# Antibody substitutions against a DUF7668 protein

A tyrosine on a helix, met by both antibody chains, distinguishes this site on a DUF7668 domain-containing protein from Gammaproteobacteria. The site also includes a phenylalanine, several acidic residues and the lysine-bearing N-terminus.

Target sequence: MKKPTIESSQEELIAFVRDWIDLCASGEAEYAFSFLDEPLDNSRSKWSLEDFEMVRFDHFGDNQLPVITSPLTVTGVLRNDIFEYDNGSGWGVEYDLPLNGVVSDFTLLFDFLKHGEDLRVILDDCHVM

Starting Fv: VH: QVQLVQSGAEVKKPGASVKVSCKASGYTFTIKILHWVRQAPGQRLEWMGWIITDSGSTKYSQKFQGRVTITRDTSASTAYMELSSLRSEDTAVYYCAGDDEKLGHPIPLAYWGQGTLVTVSS VL: DIQMTQSPSTLSASVGDRVTITCRASQSIYSELAWYQQKPGKAPKLLIYDASKLASGVPSRFSGSGSGTEFTLTISSLQPDDFATYYCQQEYLPIVTFGQGTKVEIK

The predicted pose of the binder on its target:
């Protein structure tokens, strides 16, 4: 798996998010998080793996952390969308997060932001749609 | 410029342990994942494991699982590899190696330490 | 795990020769392959990443190509400094796998 660049296609950006979720589902979440960059907005810090787990745990009224399911194996319609920011700063990808074997209401938002000749990869949000 | 400087050569007896250090020197500690790779005399490169420098999370080659421990001290910009229960076949040069974030992923090893010879003999 | 097989194991060549080394993966790794050069008593040096991209400071006589399971490293005109052992490495899985190496010797 490789980090996208400013030359990556929109399809490659969506595929990165899919593969990132697949890493999380396969027990490689720490490796997946190694691809994330610090947000450029100095009012926010980078998401930790613990933050990511806590958001899912808090939303479910159960005493169990929901298990991330690979987008490659889940049945049903996984929604994803990509949009280019009007100011030319980069792209956003929204991707549904499969949980406990099924498509869930949780959606990830990834930002792919230009910074010099590099593309920064930021987990911006994880929320219920 | 990132440079990786390793601790000096060591001679050990079978059954002992060795701990090799790898210090990142230069302006910033930008390596996201640091790897350990060994090479016995005349043999191929053999990956031992890696550590994520931010979290301290490790992954080990199955061959070394249970004998190798990789750690780091972020305040000193230093990683360590400890190999226990040494045997004569563990005689090798041990390298640390790190990624360059500009290459787009942490697996290609852009920076290499000078190597540390560990000799295991009775 | 992904097995990496290089050929040939040893190659004899003269200065000025075009040299081609192959690497085969046991499953598709797309374009996620690196090449390293190692001289005796020295650490390996990254030459190529992402199958075809030259690392900083690597001479343009080195090139990489291939995708899927078959990859080549080419030296267009061998120089005295190029007599070394070359290793491929898959970048696809989070575990690291090297090929067994190809030694390029003076003829």
């Amino acid at each position: 798996m490789k980090k996208p660049t400013i030359e990556s296609s929109q399809e490659e950006l969506i595929a990165f998010v899919r593969d990132w979720i697949d890493l999380c589902a396969s027990g490689e979440a720490e490796y997946a998080f190694s691809f994330l960059d610090e947000p450029l907005d100095n009012s926010r810090s980078k998401w930790s793996l613990e933050d990511f787990e806590m958001v899912r745990f808090d939303h479910f009224g159960d005493n169990q952390l929901p298990v991330i399911t690979s987008p490659l194996t889940v049945t049903g319609v996984l929604r994803n969308d990509i949009f280019e920011y009007d100011n030319g700063s980069g792209w956003g990808v929204e991707y549904d997060l499969p949980l406990n074997g099924v498509v869930s209401d949780f959606t990830l938002l990834f930002d792919f932001l230009k910074h010099g000749e590099d593309l920064r990869v930021i987990l911006d949000d994880c929320h219920v749609m | 410029q990132v440079q990786l400087v390793q601790s000096g050569a060591e001679v050990k007896k079978p059954g002992a342990s060795v701990k090799v250090s790898c210090k990142a020197s230069g302006y910033t500690f930008t390596i996201k994942i640091l790897h350990w790779v060994r090479q016995a005399p005349g043999q191929r490169l053999e990956w031992m494991g890696w550590i994520i420098t931010d979290s301290g999370s490790t992954k080990y080659s199955q061959k070394f699982q249970g004998r190798v421990t990789i750690t780091r001290d972020t305040s000193a910009s230093t990683a360590y590899m400890e190999l226990s229960s040494l045997r004569s076949e563990d005689t090798a040069v041990y390298y640390c190696a790190g990624d360059d974030e500009k290459l787009g992923h942490p697996i290609p090893l852009a920076y290499w330490g000078q190597g540390t010879l560990v000799t295991v003999s009775s | 795990d992904i097995q990496m097989t290089q050929s040939p194991s040893t190659l004899s060549a003269s200065v000025g020769d075009r040299v081609t080394i192959t690497c085969r993966a046991s499953q598709s790794i797309y374009s996620e392959l690196a090449w390293y050069q190692q001289k005796p008593g020295k650490a390996p040096k990254l030459l190529i990443y992402d199958a075809s991209k030259l690392a900083s400071g690597v001479p343009s006589r080195f090139s990489g190509s291939g995708s899927g399971t078959e990859f080549t490293l080419t030296i267009s005109s061998l120089q005295p400094d190029d007599f070394a052992t070359y290793y491929c490495q898959q970048e696809y899985l989070p575990i690291v796998t090297f090929g067994q190496g190809t030694k390029v010797e003076i003829k």

All structures and outcomes here are computed predictions, with no binding measurements behind them. HC and LC mark the antibody's heavy and light chains, and unprefixed residues belong to the target. Numbering is sequential along each chain. Each step is compared with the incumbent, the best design so far.

## Step 1

HC Ser55 to Gly and HC Lys102 to Gly alter residues that graze Glu30 and Asp118, respectively. LC Tyr92 to Gln alters one that shares a backbone hydrogen bond with Met1. The combination is predicted to be very harmful and is dropped. No reliable pose emerges, so the cause is unclear, though the glycines may loosen their loops.

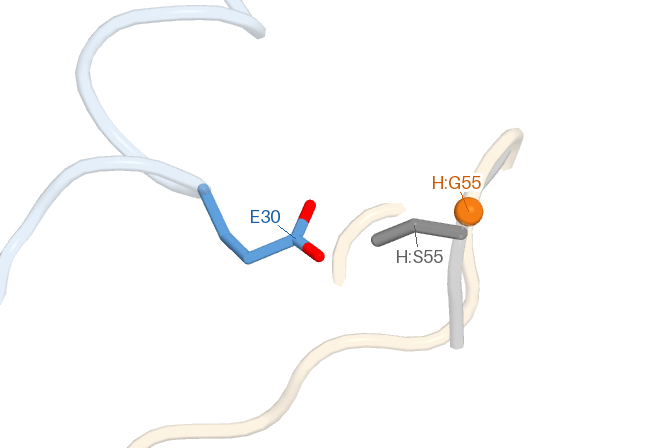
HC Ser55 to Gly near Glu30, with the old side chain gray, the new residue orange and the target blue. Only one of the repeated predictions is pictured each time, with dashes for its possible hydrogen bonds; the description keeps to bonds found in a majority of the models.

## Step 2

HC Ser55 to Ala and HC Ser57 to Tyr accompany LC Tyr92 to Asn. The first serine brushes Glu30, the second rests against it, and LC Tyr92 bonds to Met1. This set is also predicted to be very harmful, leaving the binding mode uncertain. Both steps replace HC Ser55 and LC Tyr92, but neither isolates a cause.

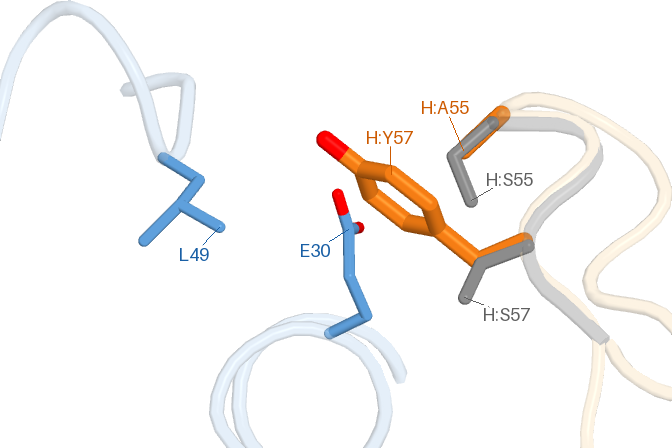
HC Ser57 to Tyr and HC Ser55 to Ala, with Glu30 and Leu49.

## Step 3

HC Leu34 to Met, at a position without steady target contact, joins HC Ser55 to Asp beside Glu30 and HC Pro106 to Leu. The proline lies against Tyr31 and Phe35. The predicted effect is harmful, so the starting design stays. There is no dependable pose, but repulsion between the new aspartate and Glu30 is one possibility.

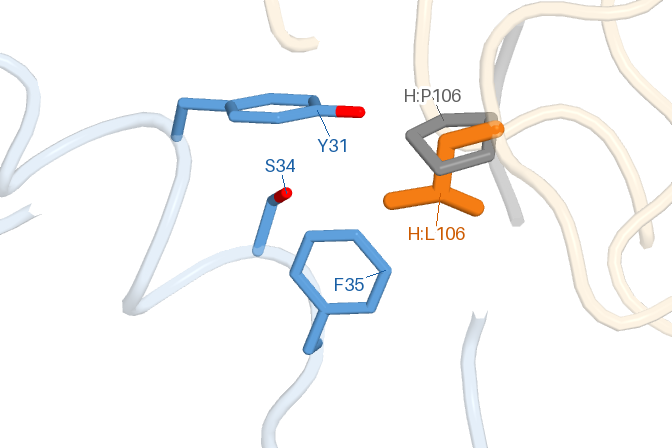
HC Pro106 to Leu, with Tyr31, Ser34 and Phe35.

## Step 4

HC Asp54 to Tyr and LC Asp50 to Glu change the salt-bridge partners of Lys46 and Lys2, respectively. The pair is predicted to be very harmful and is discarded. The antibody cannot be placed confidently, and either the lost charge and added bulk on HC or the longer acid on LC could contribute.

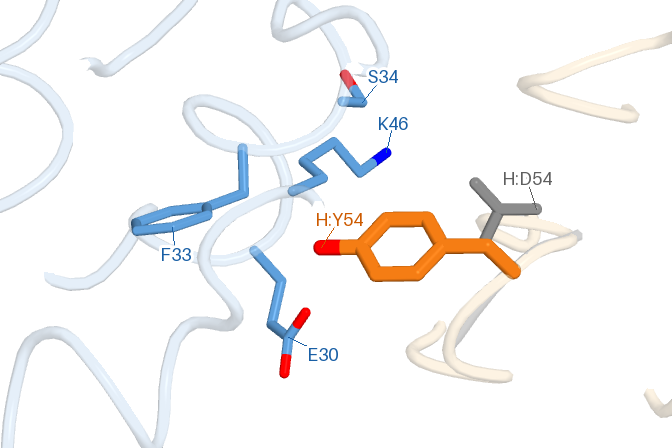
HC Asp54 to Tyr, with Glu30, Phe33, Ser34 and Lys46.

## Step 5

HC Lys32 to Arg comes with HC Ser55 to Thr. The lysine forms a salt bridge with Asp37 and hydrogen-bonds to the Leu36 backbone, close to the like charge of Lys3, while the serine grazes Glu30. The pair is predicted to be harmless but brings no gain, so the incumbent stands.

Arginine keeps both charged neighbours and bonds instead to the backbones of Ser34 and Phe35. Threonine still only skims Glu30, and HC His105 shifts from Phe35 to Met1. These conservative changes seem to exchange contacts of similar worth.

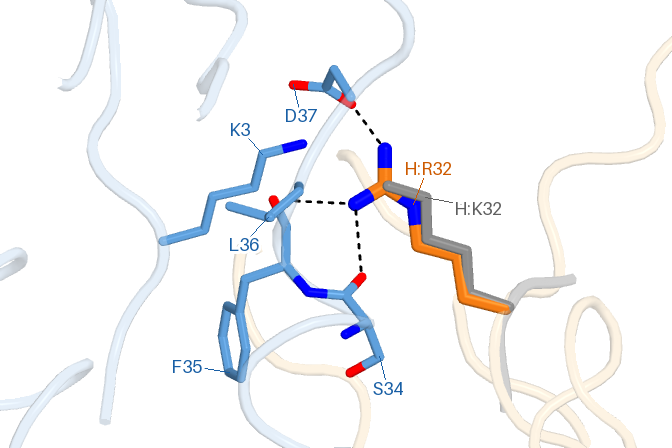
HC Lys32 to Arg, with Lys3, Ser34, Phe35, Leu36 and Asp37.

## Step 6

LC Glu32 to Trp replaces a residue that lies against Met1 and hydrogen-bonds to its backbone. On its own, this substitution is predicted to be very harmful, and it is dropped. No trustworthy pose remains. A bulky indole probably cannot stand in for a hydrogen-bond-accepting carboxylate beside the positive N-terminus.

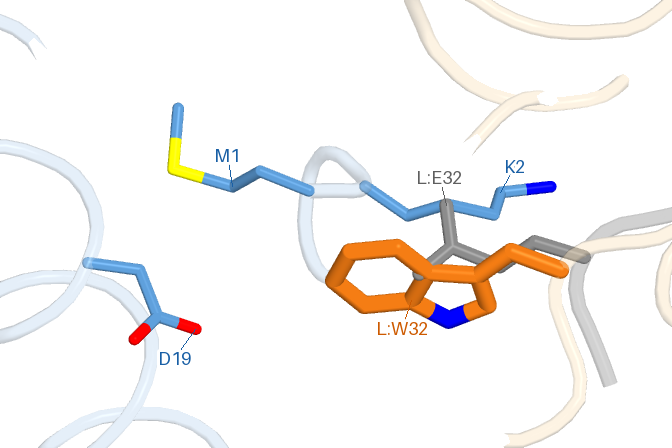
LC Glu32 to Trp, with Met1, Lys2 and Asp19.

## Step 7

HC Ile107 to Phe changes a residue with no steady target contact, and LC Ser31 to Arg changes one just touching Lys2. Together they are predicted to be harmful and are not kept. The pose is unresolved, although arginine could repel Lys2, or phenylalanine could crowd its loop.

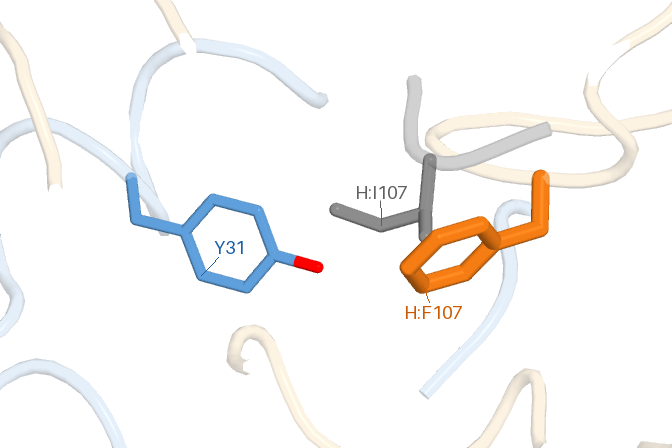
HC Ile107 to Phe, with Tyr31.

## Step 8

HC Lys32 to Arg returns at the Asp37 salt bridge, now with HC His105 to Asn and HC Pro106 to Leu. The histidine rests on Phe35, and the proline on both Tyr31 and Phe35. Predicted to be helpful, the trio gives a new incumbent.

Arginine retains the salt bridge and bonds to the backbones of Ser34, Phe35 and Leu36. Leucine covers Ser34 and Phe35, while asparagine only brushes Met1, Lys3 and Tyr31. Packing is lost between HC Trp50 and Tyr31, LC Glu32 and Met1, and LC Asp50 and Lys2. Backbone bonding and nonpolar cover for Phe35 may outweigh those losses, but no single substitution can take the credit.

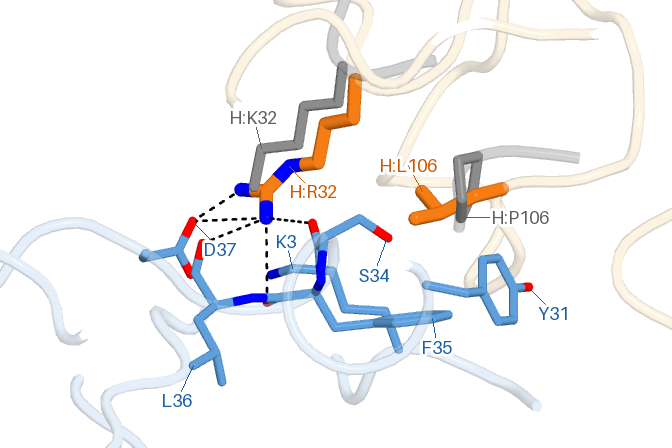
HC Lys32 to Arg and HC Pro106 to Leu, with Tyr31, Ser34, Phe35, Leu36 and Asp37.

## Step 9

HC Gly104 to Leu adds a side chain where glycine shares a backbone hydrogen bond with Lys3. It is predicted to be harmless, with no advantage, and is not retained. Leucine reaches Asp118 in place of that bond, and HC Trp50 regains Tyr31. HC Arg32 trades its bonds to the Ser34 and Phe35 backbones for other contacts with Ser34. The gains and losses plausibly cancel.

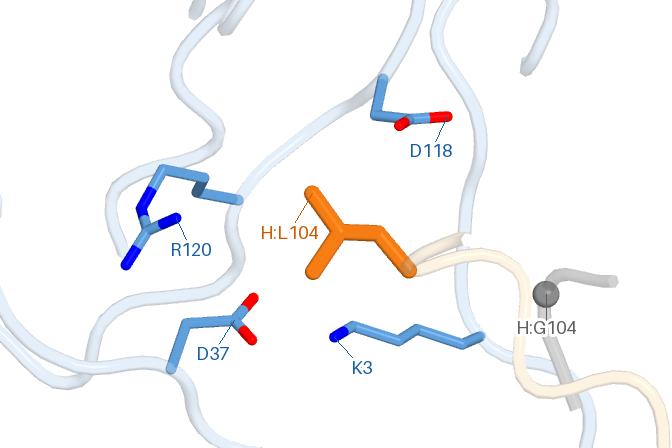
HC Gly104 to Leu, with Lys3, Asp37, Asp118 and Arg120.

## Step 10

HC Ser57 to Ala removes a hydroxyl from a residue resting against Glu30. The substitution is predicted to be helpful and is carried forward. Alanine makes the same contact, so the contacts do not explain the gain. It may avoid the cost of partly burying a hydroxyl that lacks a partner.

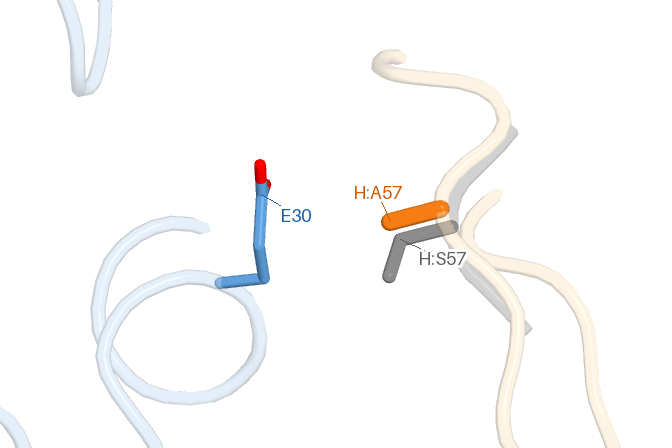
HC Ser57 to Ala, with Glu30.

## Step 11

HC Leu106 to Ile reshapes the side chain covering Ser34 and Phe35, while LC Asp50 to Glu lengthens the acid paired with Lys2. Their joint effect is predicted to be harmful, and the incumbent holds.

Isoleucine meets Lys3 and Phe35 but leaves Ser34. Glutamate keeps the salt bridge and leans on Lys2, which loses its hydrogen bond with LC Ser31 and now lies near the like-charged LC Lys53. Either rearrangement could be costly, suggesting that shape matters even when chemistry is conserved.

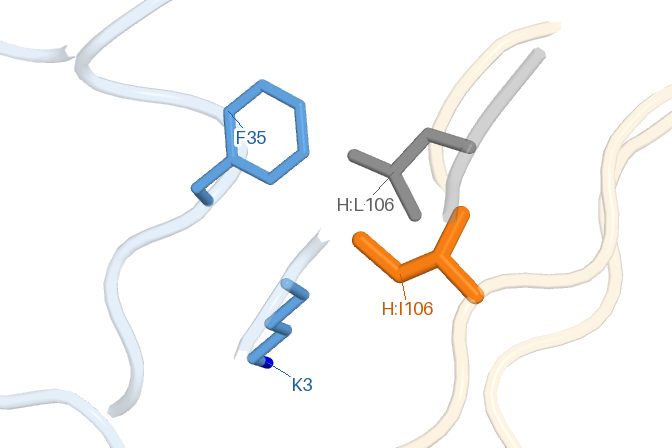
HC Leu106 to Ile, with Lys3 and Phe35.

## Step 12

HC Gly104 to Glu and HC Asn105 to Tyr enlarge adjacent residues, the first backbone-bonded to Lys3 and the second grazing Met1 and Tyr31. The pair is predicted to be very harmful and is discarded. Glutamate merely skims Thr5 and Asp118, and tyrosine settles against Thr5. Losing the backbone bond while bringing an acid near Asp118 may account for the decline.

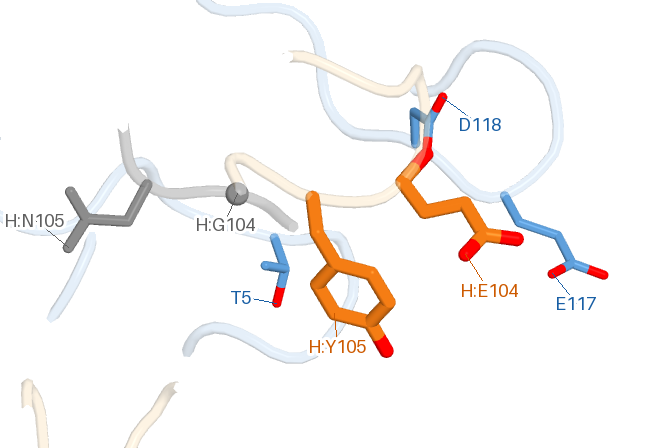
HC Gly104 to Glu and HC Asn105 to Tyr, with Thr5, Glu117 and Asp118.

## Step 13

HC Asn105 to Ile replaces the amide that lightly touches Met1 and Tyr31. The change is predicted to be harmful, so asparagine stays. Isoleucine finds no lasting target contact. Such faint contacts explain little, and its branched, nonpolar side chain may simply suit the loop less well.

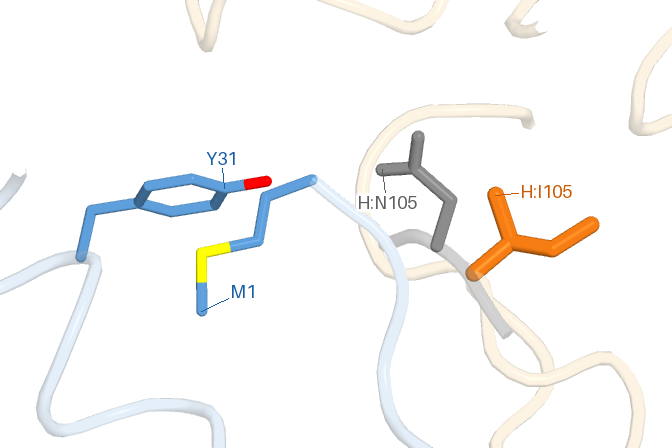
HC Asn105 to Ile, with Met1 and Tyr31.

## Step 14

LC Pro94 to Val changes a residue nestled against Glu28 and Tyr31. Valine is predicted to be harmful and is not adopted. It touches the same residues, so the cause may lie outside the contacts, perhaps in the loss of proline's restraint on the loop.

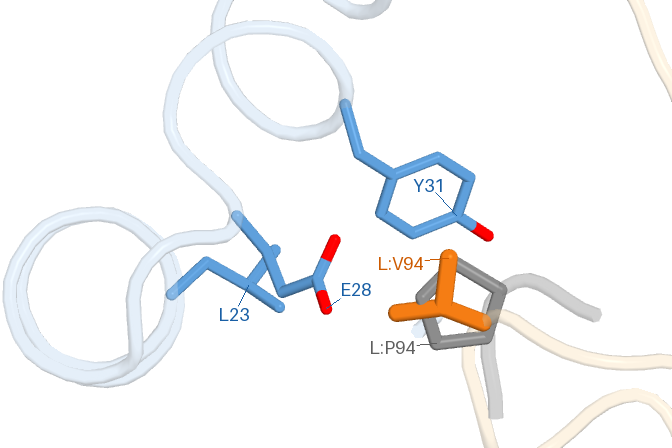
LC Pro94 to Val, with Leu23, Glu28 and Tyr31.

## Step 15

HC Ser55 to Tyr, LC Ser31 to Trp and LC Glu32 to Trp all introduce aromatic rings. HC Ser55 grazes Glu30, LC Ser31 hydrogen-bonds to Lys2, and LC Glu32 touches Lys2 while bonding to the Met1 backbone. The set is predicted to be very harmful and is dropped. No credible pose results. Step 6 suggests that LC Trp32 could be enough to cause this, leaving the other effects unknown.

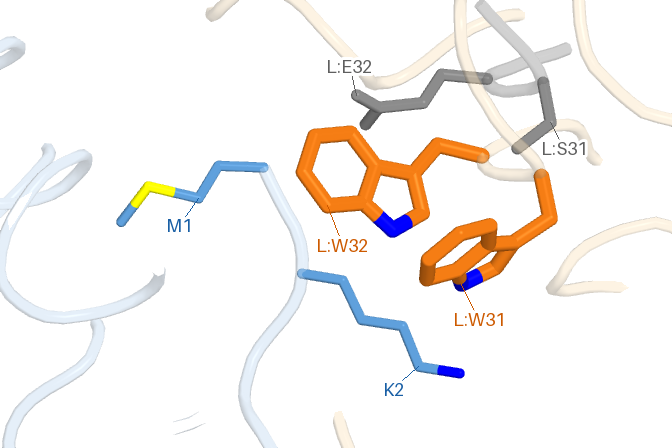
LC Glu32 to Trp and LC Ser31 to Trp, with Met1 and Lys2.

## Step 16

HC Gly104 to Leu recurs, alongside HC Ile107 to Leu. In the incumbent, the glycine bonds to the Lys3 backbone and the isoleucine lies against Tyr31. The pair is predicted to be helpful, and both substitutions enter the incumbent.

HC Leu104 keeps the backbone bond this time and adds packing against Lys3 and Thr5, while HC Leu107 stays on Tyr31. Because HC Leu104 alone makes little difference in step 9, a better fit of HC Leu107 or cooperation along the loop seems plausible, though the background also differs by HC Ala57.

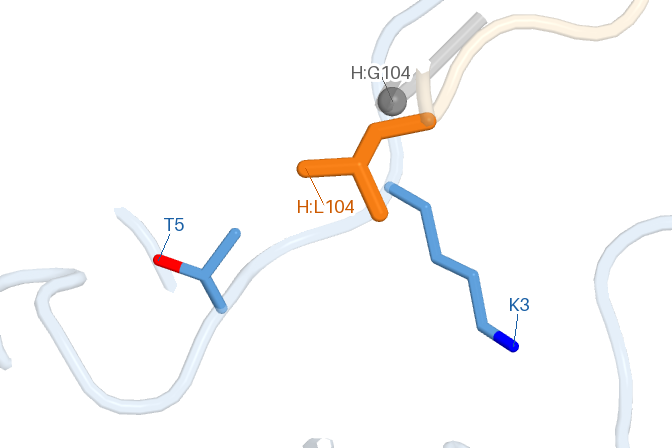
HC Gly104 to Leu, with Lys3 and Thr5.

## Step 17

HC Ser55 to Thr, HC Glu101 to Leu and HC Leu104 to Gly come together. The serine now hydrogen-bonds to Glu30, the glutamate has no steady target contact, and HC Leu104 touches Lys3 and Thr5. The combination is predicted to be helpful and becomes the incumbent.

Threonine preserves the Glu30 bond, and glycine keeps the backbone bond to Lys3 while giving up side-chain packing. HC Leu101 settles against Lys3 and Phe35, and HC Ile52 loses Ser34. Replacing an acid that starts out near Asp37 with nonpolar cover for Phe35 is a reasonable explanation, but its effect is not isolated.

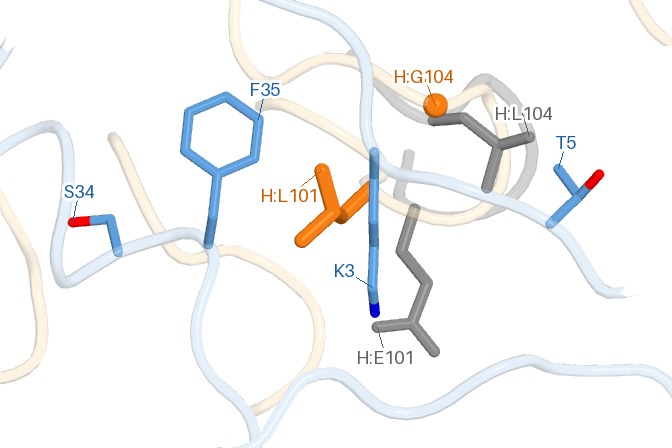
HC Leu104 to Gly and HC Glu101 to Leu, with Lys3, Thr5, Ser34 and Phe35.

## The resulting design

The step 17 design is the best overall, with a confidently modelled interface and a large predicted improvement over the start. It carries HC Arg32, HC Thr55, HC Ala57, HC Leu101, HC Asn105, HC Leu106 and HC Leu107, with LC unchanged.

Final Fv: VH: QVQLVQSGAEVKKPGASVKVSCKASGYTFTIRILHWVRQAPGQRLEWMGWIITDTGATKYSQKFQGRVTITRDTSASTAYMELSSLRSEDTAVYYCAGDDLKLGNLLPLAYWGQGTLVTVSS VL: DIQMTQSPSTLSASVGDRVTITCRASQSIYSELAWYQQKPGKAPKLLIYDASKLASGVPSRFSGSGSGTEFTLTISSLQPDDFATYYCQQEYLPIVTFGQGTKVEIK

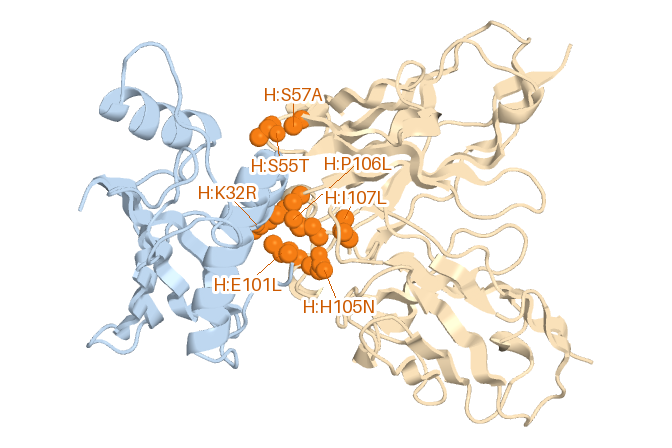
The whole final complex, with the target pale blue, the antibody pale orange and side chains that differ from the start as orange spheres.

## What this target wants

The predictions favor nonpolar cover for Tyr31 and Phe35. HC Leu106 spans both rings, HC Leu101 meets Phe35, and HC Leu107 joins HC Ile33, HC Trp50 and LC Pro94 around Tyr31.

Around that patch, they favor complementary charges and hydrogen bonds. HC Arg32 pairs with Asp37 and the nearby backbone, and HC Lys59 with Glu28. Small, uncharged HC Thr55 and HC Ala57 suit Glu30. The N-terminus takes compact polar or acidic partners, with LC Glu32 at Met1 and both LC Ser31 and LC Asp50 at Lys2. At HC position 104, either glycine or leucine can supply the backbone bond to Lys3.

The clearest things to avoid, each predicted to be harmful alone, are tryptophan at LC position 32, valine at LC position 94 and isoleucine at HC position 105. Combined substitutions argue less firmly against replacing LC Tyr92, lengthening LC Asp50, or placing acids beside Glu30 and Asp118.